Designing a Two-Helix Minibinder Against a YkgJ Family Cysteine Cluster Protein

Let's begin with the surface. The target is a YkgJ family cysteine cluster protein from Enterobacterales, and the sequence shown may be one domain of it. The patch our binder covers is mostly helical, with stretches of loop contributing the rest. The structures here are computed, and every verdict on binding is read off a predicted interface score, not a laboratory measurement.

The target sequence is: MSLEKLLIKDRKCGSCSVCCESLRIEEPELKKFAGVPCQHLKAQGGCSIYNDRPSVCRTWYCGWRILDIGPEMRPDRCGVLIRFDGKTLCFQPVNDGKVTTLLDPEPLRVLSSSIANGITVQISIPTKEGFCSSNVDVTAAMSEVVKTREFDKIRATMIGLIQFAANSKTDPIAPLN

The starting binder, 63 residues long, is: MTKKEILKKLRNELFDAEQDFISDFMKVLQKASDEERDKLDELFFEVYELFQKGFEAIEKASQ

This is the structural model for those sequences.
């Protein structure tokens, strides 16, 4: 599927550089661990090689650029990076150790609305230092509570899912090759 | 301040404290050994339930 067709007109990254820091990249021309600022990141934000980005950066768009959601949901403003692969939305907190950005009203409303509209949703939660984040499909667990439209109930369910994900075993972070 | 205003302020302060607890707890969990993580899971829910009792008390007082 072409994600480019989903892009909202005139919505550009501006000074947001969250994906330039949060993504693990293993391309021949660019290798970096997740959470490490990219070598092409400008001091003021944005990518210095934007039009010549590696394939992984060019074939992937953050959900803020493709979903009809407000400017407050830009990742650097809300602390949540939404990833979309054409089928699944994944909500990733981008402040290390501050997973509670997923509990803020706007990210949680977007997550809840997505599930209510039949979209598969995952969360990506840090686990142990040196280990990969846990990706948990929350669609089934949240499907009934999102119908209530009650923030406190939805948030309570998400807190339990975040704790479950954080306490899961995952693989060690692989070396860059 | 009115009673209503006081109770709303107390609820907001409790909510903020709960957010801070969850955030700080997750940082502790990230650094914990495998042996400590099961015990930390139980601790998390014990403290979380105390927050819920606090919210329930404020709600009851507001009615």
């Amino acid at each position: 599927m072409s994600l480019e067709k989903l892009l909202i007109k005139d919505r550009k990254c501006g000074s947001c550089s969250v994906c330039c820091e949060s993504l693990r990249i293993e391309e021949p021309e660019l290798k970096k661990f997740a959470g490490v600022p990219c070598q092409h990141l400008k001091a003021q934000g944005g990518c210095s090689i934007y039009n010549d980005r590696p394939s992984v950066c060019r074939t992937w768009y953050c959900g803020w650029r493709i979903l009809d959601i407000g400017p407050e949901m830009r990742p650097d403003r809300c602390g949540v990076l939404i990833r979309f692969d054409g089928k699944t939305l994944c909500f990733q907190p981008v402040n290390d150790g501050k997973v509670t950005t997923l509990l803020d009203p706007e990210p949680l409303r977007v997550l809840s609305s997505s599930i209510a509209n039949g979209i598969t949703v995952q969360i990506s939660i840090p686990t142990k230092e040196g280990f990969c984040s846990s990706n948990v499909d929350v669609t089934a667990a949240m499907s009934e509570v999102v119908k209530t439209r009650e923030f406190d109930k939805i948030r309570a369910t998400m807190i339990g899912l975040i704790q479950f994900a954080a306490n899961s075993k995952t693989d060690p972070i692989a070396p860059l090759n | 301040m009115t009673k209503k205003e006081i109770l709303k302020k107390l609820r907001n302060e409790l909510f903020d404290a709960e957010q801070d607890f969850i955030s700080d707890f997750m940082k502790v969990l990230q650094k914990a050994s495998d042996e400590e993580r099961d015990k930390l899971d139980e601790l998390f829910f014990e403290v979380y339930e105390l927050f819920q009792k606090g919210f329930e008390a404020i709600e009851k007082a507001s009615q």

On the target, the greasy part of the patch includes I159, I162 and A166, with T100 and Q163 close at hand. Charge is scattered around it: R155 and K128 are positive, D152 and E129 negative. The binder answers with two helices. On helix 1, R11 pairs with D152, E18 and Q19 both reach R155, and I22, M26 and L29 supply nonpolar contact. On helix 2, D34 pairs with K128, R37 and D41 make hydrogen bonds, and F44, F45 and Y48 bring aromatic rings.

We change this binder step by step, comparing each variant with the incumbent, the best design so far. What would you expect each replacement to do?

Round 1. The replacements are F25W+D34N. On helix 1, F25 makes only slight contact with target Q163. D34, at the start of helix 2, holds a salt bridge with target K128. The predicted effect is negative, so the incumbent stays. W25 still only grazes Q163, while N34 has little contact left with K128. A neutral amide cannot form a salt bridge, which probably explains the lost contact. Whether that loss or the larger ring at 25 lowers the prediction, a joint change cannot say.

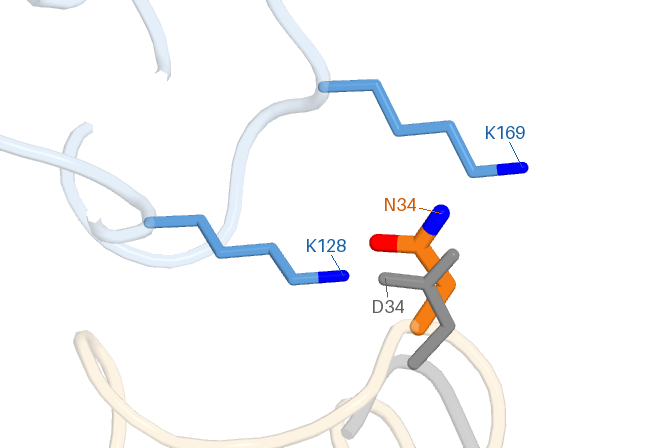
Close-up of D34N beside target residues K128 and K169, with the old side chain in gray, the new one in orange and the target's residues in blue. Throughout, dashed lines are the polar contacts of just the one model drawn; the description keeps to bonds found in a majority of the models.

Round 2. Next come I22N+F44P. I22 sits mid-helix 1 against target T100 and I159; F44, on helix 2, lies against I159 and Q163. Predicted affinity decreases sharply, and the incumbent is kept. The model no longer places this variant on the target with any confidence, so there are no new contacts to interpret. A likely reason is that a polar asparagine replaces a greasy side chain while proline disturbs a helix, but the two effects are not separated.

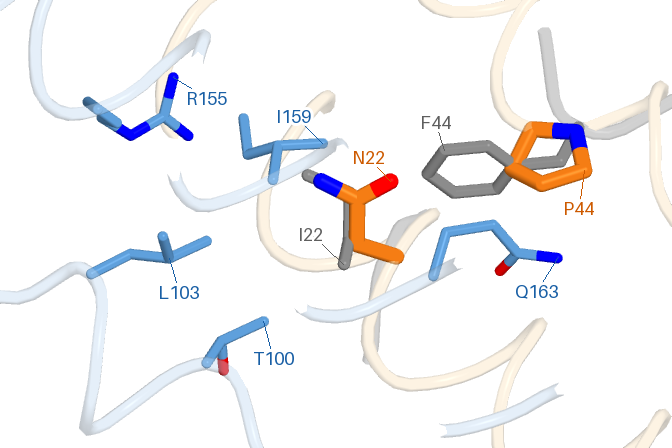
Close-up of I22N+F44P, laid onto the earlier design's pose, near target residues T100, L103, R155, I159 and Q163.

Round 3. A single replacement, Q19N, shortens a side chain on helix 1 that hydrogen-bonds to target R155. This variant is a better predicted binder, and it becomes the incumbent. N19 keeps the hydrogen bond to R155 and also settles against T100. The added contact with T100 is the plausible source of the gain.

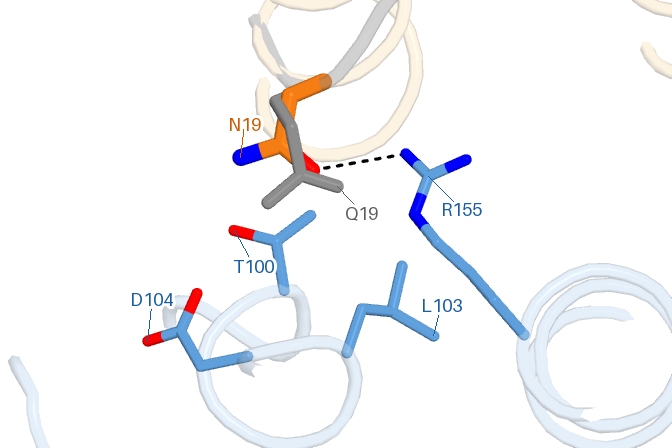
Close-up of Q19N with target residues T100, L103, D104 and R155.

Round 4. Now E18D+Y48G. E18, on helix 1, forms a salt bridge with target R155, and Y48, on helix 2, rests its ring on I159. The result is a poorer predicted binder, and we return to the incumbent. D18 keeps the salt bridge, but G48 has no steady contact with the target. Elsewhere, F45 loses its contact with Q163, while R37 gains a hydrogen bond to N167. The missing aromatic side chain looks the likelier cause, since the acid at 18 keeps its partner, though the pair was tested only together.

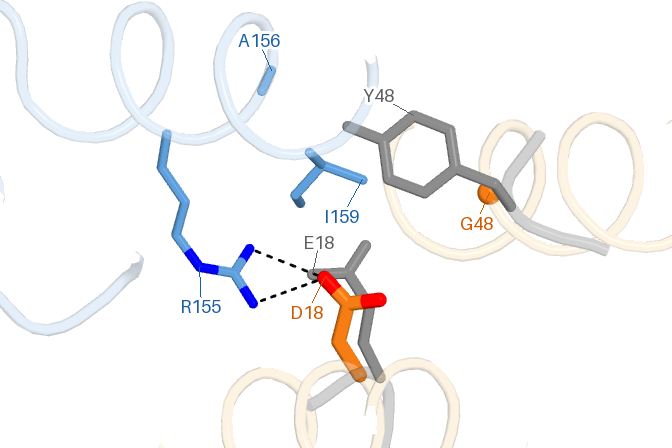
Close-up of E18D+Y48G with target residues R155, A156 and I159.

Round 5. L29V trims a side chain near the end of helix 1, where L29 lies against target A166 and N167. Predicted affinity decreases, and the incumbent holds its place. V29 still meets N167 but no longer A166. There are gains nearby: Q30 now contacts T127, and the backbone of R37 hydrogen-bonds to N167. They do not make up the difference. The likely reason is size, because valine offers less nonpolar surface than leucine.

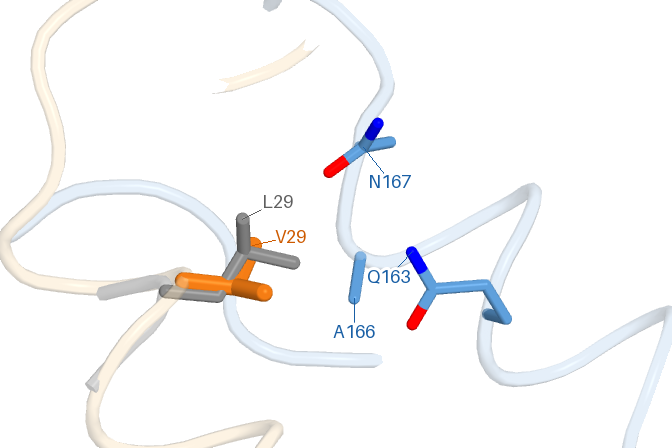
Close-up of L29V with target residues Q163, A166 and N167.

Round 6. E18Q returns to the salt bridge with target R155, this time keeping the length of the side chain and removing its charge. For this replacement alone, the predicted effect is negative, and the incumbent is unchanged. Q18 still reaches R155, now through a hydrogen bond, and R37 gains a hydrogen bond to N167. The inference is simple: opposite R155, a negative charge is worth more than a neutral group of similar shape.

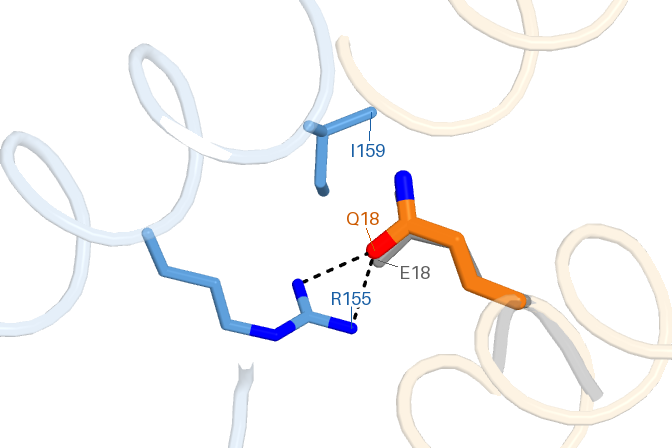
Close-up of E18Q with target residues R155 and I159.

Round 7. Here we have R11Y+S23D, both on helix 1. In the current incumbent, R11 has no steady contact with the target; its original pairing with D152 is gone. S23 only brushes K98 and T100. Together the replacements give a better predicted binder, which becomes the incumbent. Y11 touches D152 lightly. D23 does much more: it sits against K98 and T100, and its side chain hydrogen-bonds to the backbone of V99 and T100 and to the side chain of T100. M26 also gains contact with A166. An acid that can accept several hydrogen bonds beside a lysine is a reasonable explanation, but Y11 came along with it, so the credit is shared.

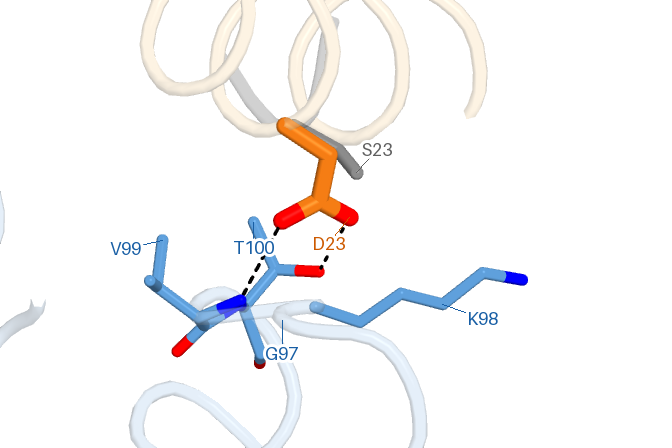
Close-up of S23D with target residues G97, K98, V99 and T100.

Round 8. Q30Y puts an aromatic ring near the end of helix 1. The old Q30 meets target E129 through a hydrogen bond between the two backbones. Predicted affinity is essentially unchanged, and the replacement is not carried forward. Y30 keeps that backbone bond and spreads over P126, K128 and E129, while the side chain of R37 picks up a hydrogen bond to the backbone of T127. All this looks like a gain, yet the prediction does not move, and the contacts do not tell us why.

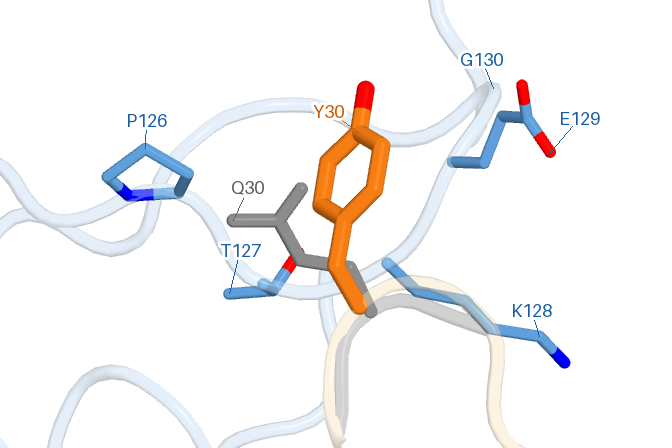
Close-up of Q30Y with target residues P126, T127, K128, E129 and G130.

Round 9. The replacements are E18D+F44R. E18 pairs with target R155, and F44 lies against I159 and Q163. The predicted effect is neutral, so the incumbent remains. D18 keeps its salt bridge. R44 stays in contact with Q163 but leaves I159, and both M26 and F45 lose contact with Q163. Meanwhile Y11 settles against D152 and hydrogen-bonds to it. Perhaps the gain at D152 offsets the losses around Q163.

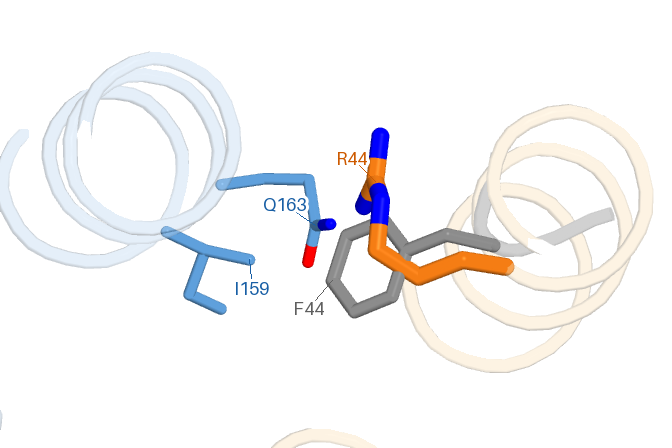
Close-up of F44R with target residues I159 and Q163.

Round 10. D23E+F44L looks conservative: one acid for another, one greasy side chain for another. D23 holds its hydrogen bonds to V99 and T100 and its contact with K98, and F44 covers target I159 and Q163. This is a far poorer predicted binder, and the incumbent stays. E23 keeps every type of contact that D23 had. L44 keeps Q163 but loses I159, M26 loses Q163, and K31 loses its salt bridge with E129, against one new hydrogen bond from Y11 to D152. These losses point in the right direction, but they do not account for so large a drop, nor do they show which replacement is responsible.

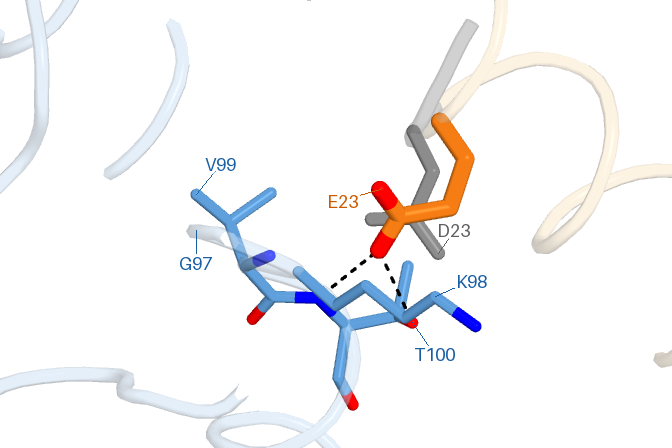
Close-up of D23E with target residues G97, K98, V99 and T100.

Round 11. N19V tests the asparagine that touches target T100 and hydrogen-bonds to R155. The variant is about as good a predicted binder as the incumbent, which we keep. V19 stays against T100 but gives up the hydrogen bond. A fair inference is that contact with T100 matters at least as much here as the polar link to R155.

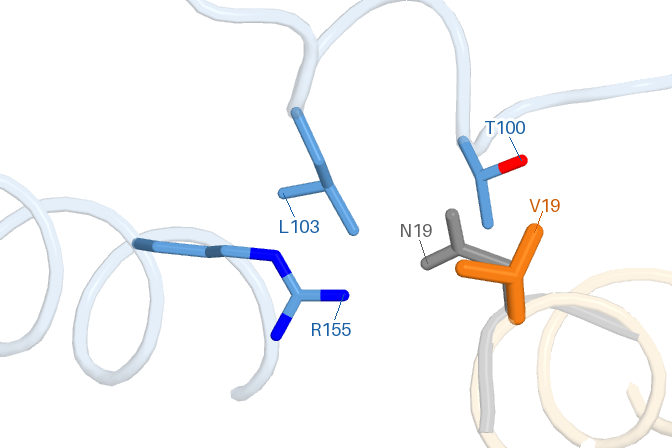
Close-up of N19V with target residues T100, L103 and R155.

Round 12. I22E+D34K changes both a greasy contact and a charged one. I22 lies against target T100 and I159, and D34 pairs with K128. Predicted affinity falls steeply, and the incumbent survives. Again the model finds no trustworthy placement, so no contacts can be read for either new residue. Chemistry suggests a cause: E22 would bring charge to a nonpolar contact, and K34 would bring a second positive charge towards K128. Which matters more is not resolved.

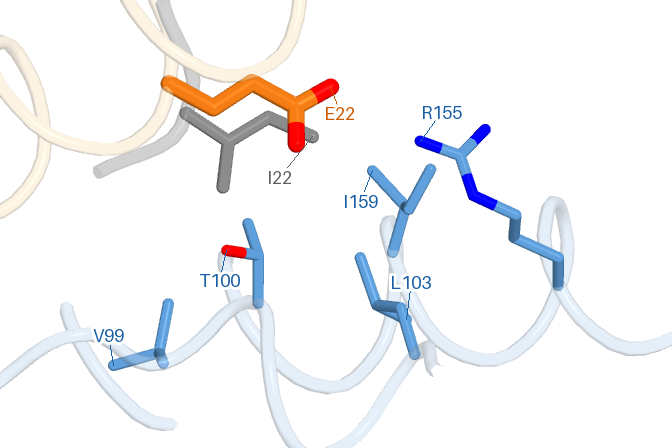
Close-up of I22E, laid onto the earlier design's pose, near target residues V99, T100, L103, R155 and I159.

Round 13. In Q30R+K31D, two neighbors at the end of helix 1 change character. Q30 bonds backbone to backbone with target E129, and K31 forms a salt bridge with that same residue. There is no real change in predicted affinity, and the pair is set aside. R30 keeps the backbone bond and adds a salt bridge of its own to E129, while D31 has only faint contact there. D34 gains a salt bridge with K169, and M26 loses contact with Q163. It seems the positive charge facing E129 has simply moved over by one residue.

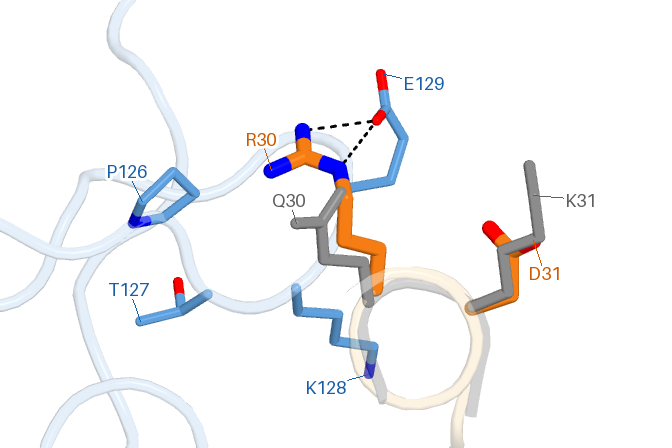
Close-up of Q30R+K31D with target residues P126, T127, K128 and E129.

Round 14. F15M+D41N touches both helices. F15 lies against target R155, and D41 hydrogen-bonds to Q163. The predicted effect is positive, and this variant becomes the incumbent. M15 now reaches F151 as well as R155, and N41 hydrogen-bonds to both Q163 and N167. Y11 gains a hydrogen bond to D152. There are costs too: M26 leaves V99, L29 leaves A166, and F44 leaves I159. The broader reach of the two new side chains may outweigh those losses, but neither has been tested alone.

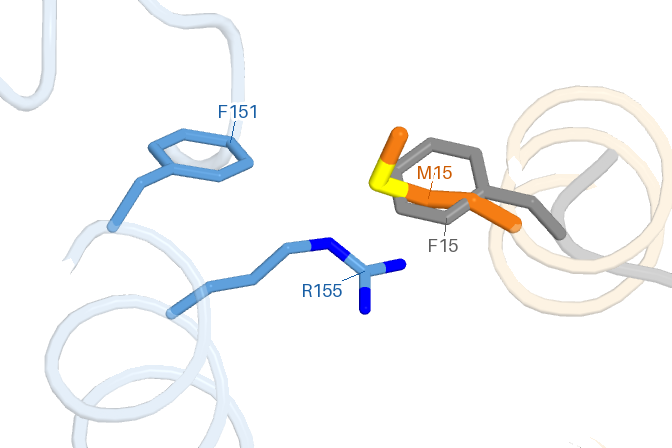
Close-up of F15M with target residues F151 and R155.

Round 15. R37T+F44N alters helix 2. The side chain of R37 hydrogen-bonds to the backbone of target A166, and F44 is in contact with Q163. Predicted affinity holds level, so the incumbent stands. T37 turns to K128 with a hydrogen bond, while N44 only skims Q163. The backbones of L29 and A32 also hydrogen-bond to K128, D34 exchanges its salt bridge with K128 for one with K169, and N41 loses its bond to Q163. New polar contacts probably compensate for the old ones.

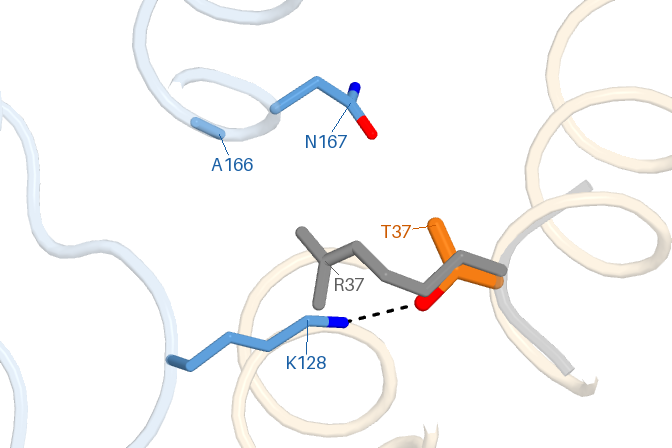
Close-up of R37T with target residues K128, A166 and N167.

Round 16. We finish the helix 2 story with D34T+F55Y. D34 pairs with target K128, and F55 has no steady contact with the target. The prediction shows no meaningful difference, and the incumbent is retained. T34 leaves only a trace of contact with K128, and Y55 makes a light one with R155. Binder E59 also no longer sits close to D152, a residue of like charge. Relief of that repulsion may balance the lost salt bridge.

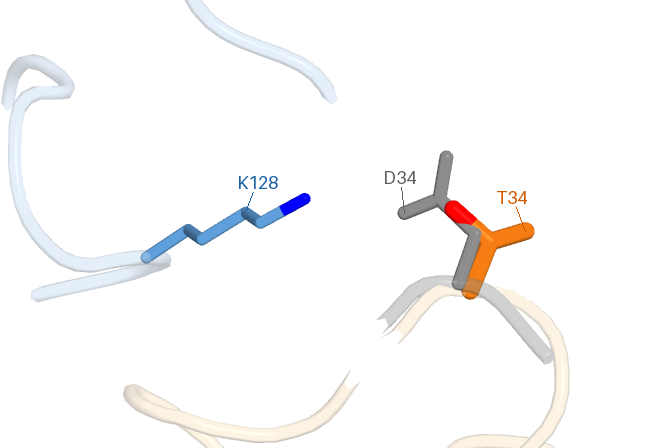
Close-up of D34T with target residue K128.

The overall best is therefore the incumbent from round 14, carrying R11Y, F15M, Q19N, S23D and D41N. It is a far better predicted binder than the start, with a confidently modelled interface. Whether it binds in reality is unknown.

The final design is: MTKKEILKKLYNELMDAENDFIDDFMKVLQKASDEERDKLNELFFEVYELFQKGFEAIEKASQ

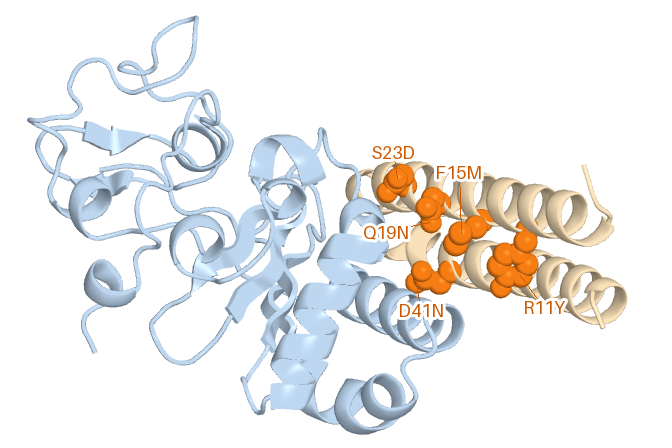
The whole final complex, with the target in pale blue, the binder in pale orange, and the side chains that differ from the start as orange spheres.

So what does this target want from a binder? The predictions favor a greasy side chain at 22, facing T100 and I159. Both polar or charged versions there did very badly, though each had a partner. They favor an acid at 18, opposite R155: removing the charge alone was harmful, while aspartate kept the salt bridge in both pairs that included it. At 19, a compact side chain touching T100 serves well, whether asparagine or valine. At 29, leucine is preferred to the smaller valine.

Other lessons need more caution. Aspartate at 23, with its hydrogen bonds around V99 and T100, and tyrosine at 11, near D152, arrived together. So did methionine at 15, which reaches F151 and R155, and asparagine at 41, which reaches Q163 and N167. An aromatic at 48, against I159, looks useful, but its removal was never tested alone.

Some positions look forgiving. Position 30 accepts a tyrosine, and a positive charge facing E129 can come from 30 or 31. An acid at 34 can pair with K128, yet the two neutral replacements gave different outcomes in different company. Position 44 tolerated arginine and asparagine in pairs, while leucine and proline appeared in pairs that failed badly, so no simple rule holds there.

What to avoid, as far as these predictions go, is polarity or charge at 22, loss of the negative charge at 18, and trimming at 29. It is also prudent not to place a lysine at 34, facing K128, or a proline within helix 2, although neither was tested by itself.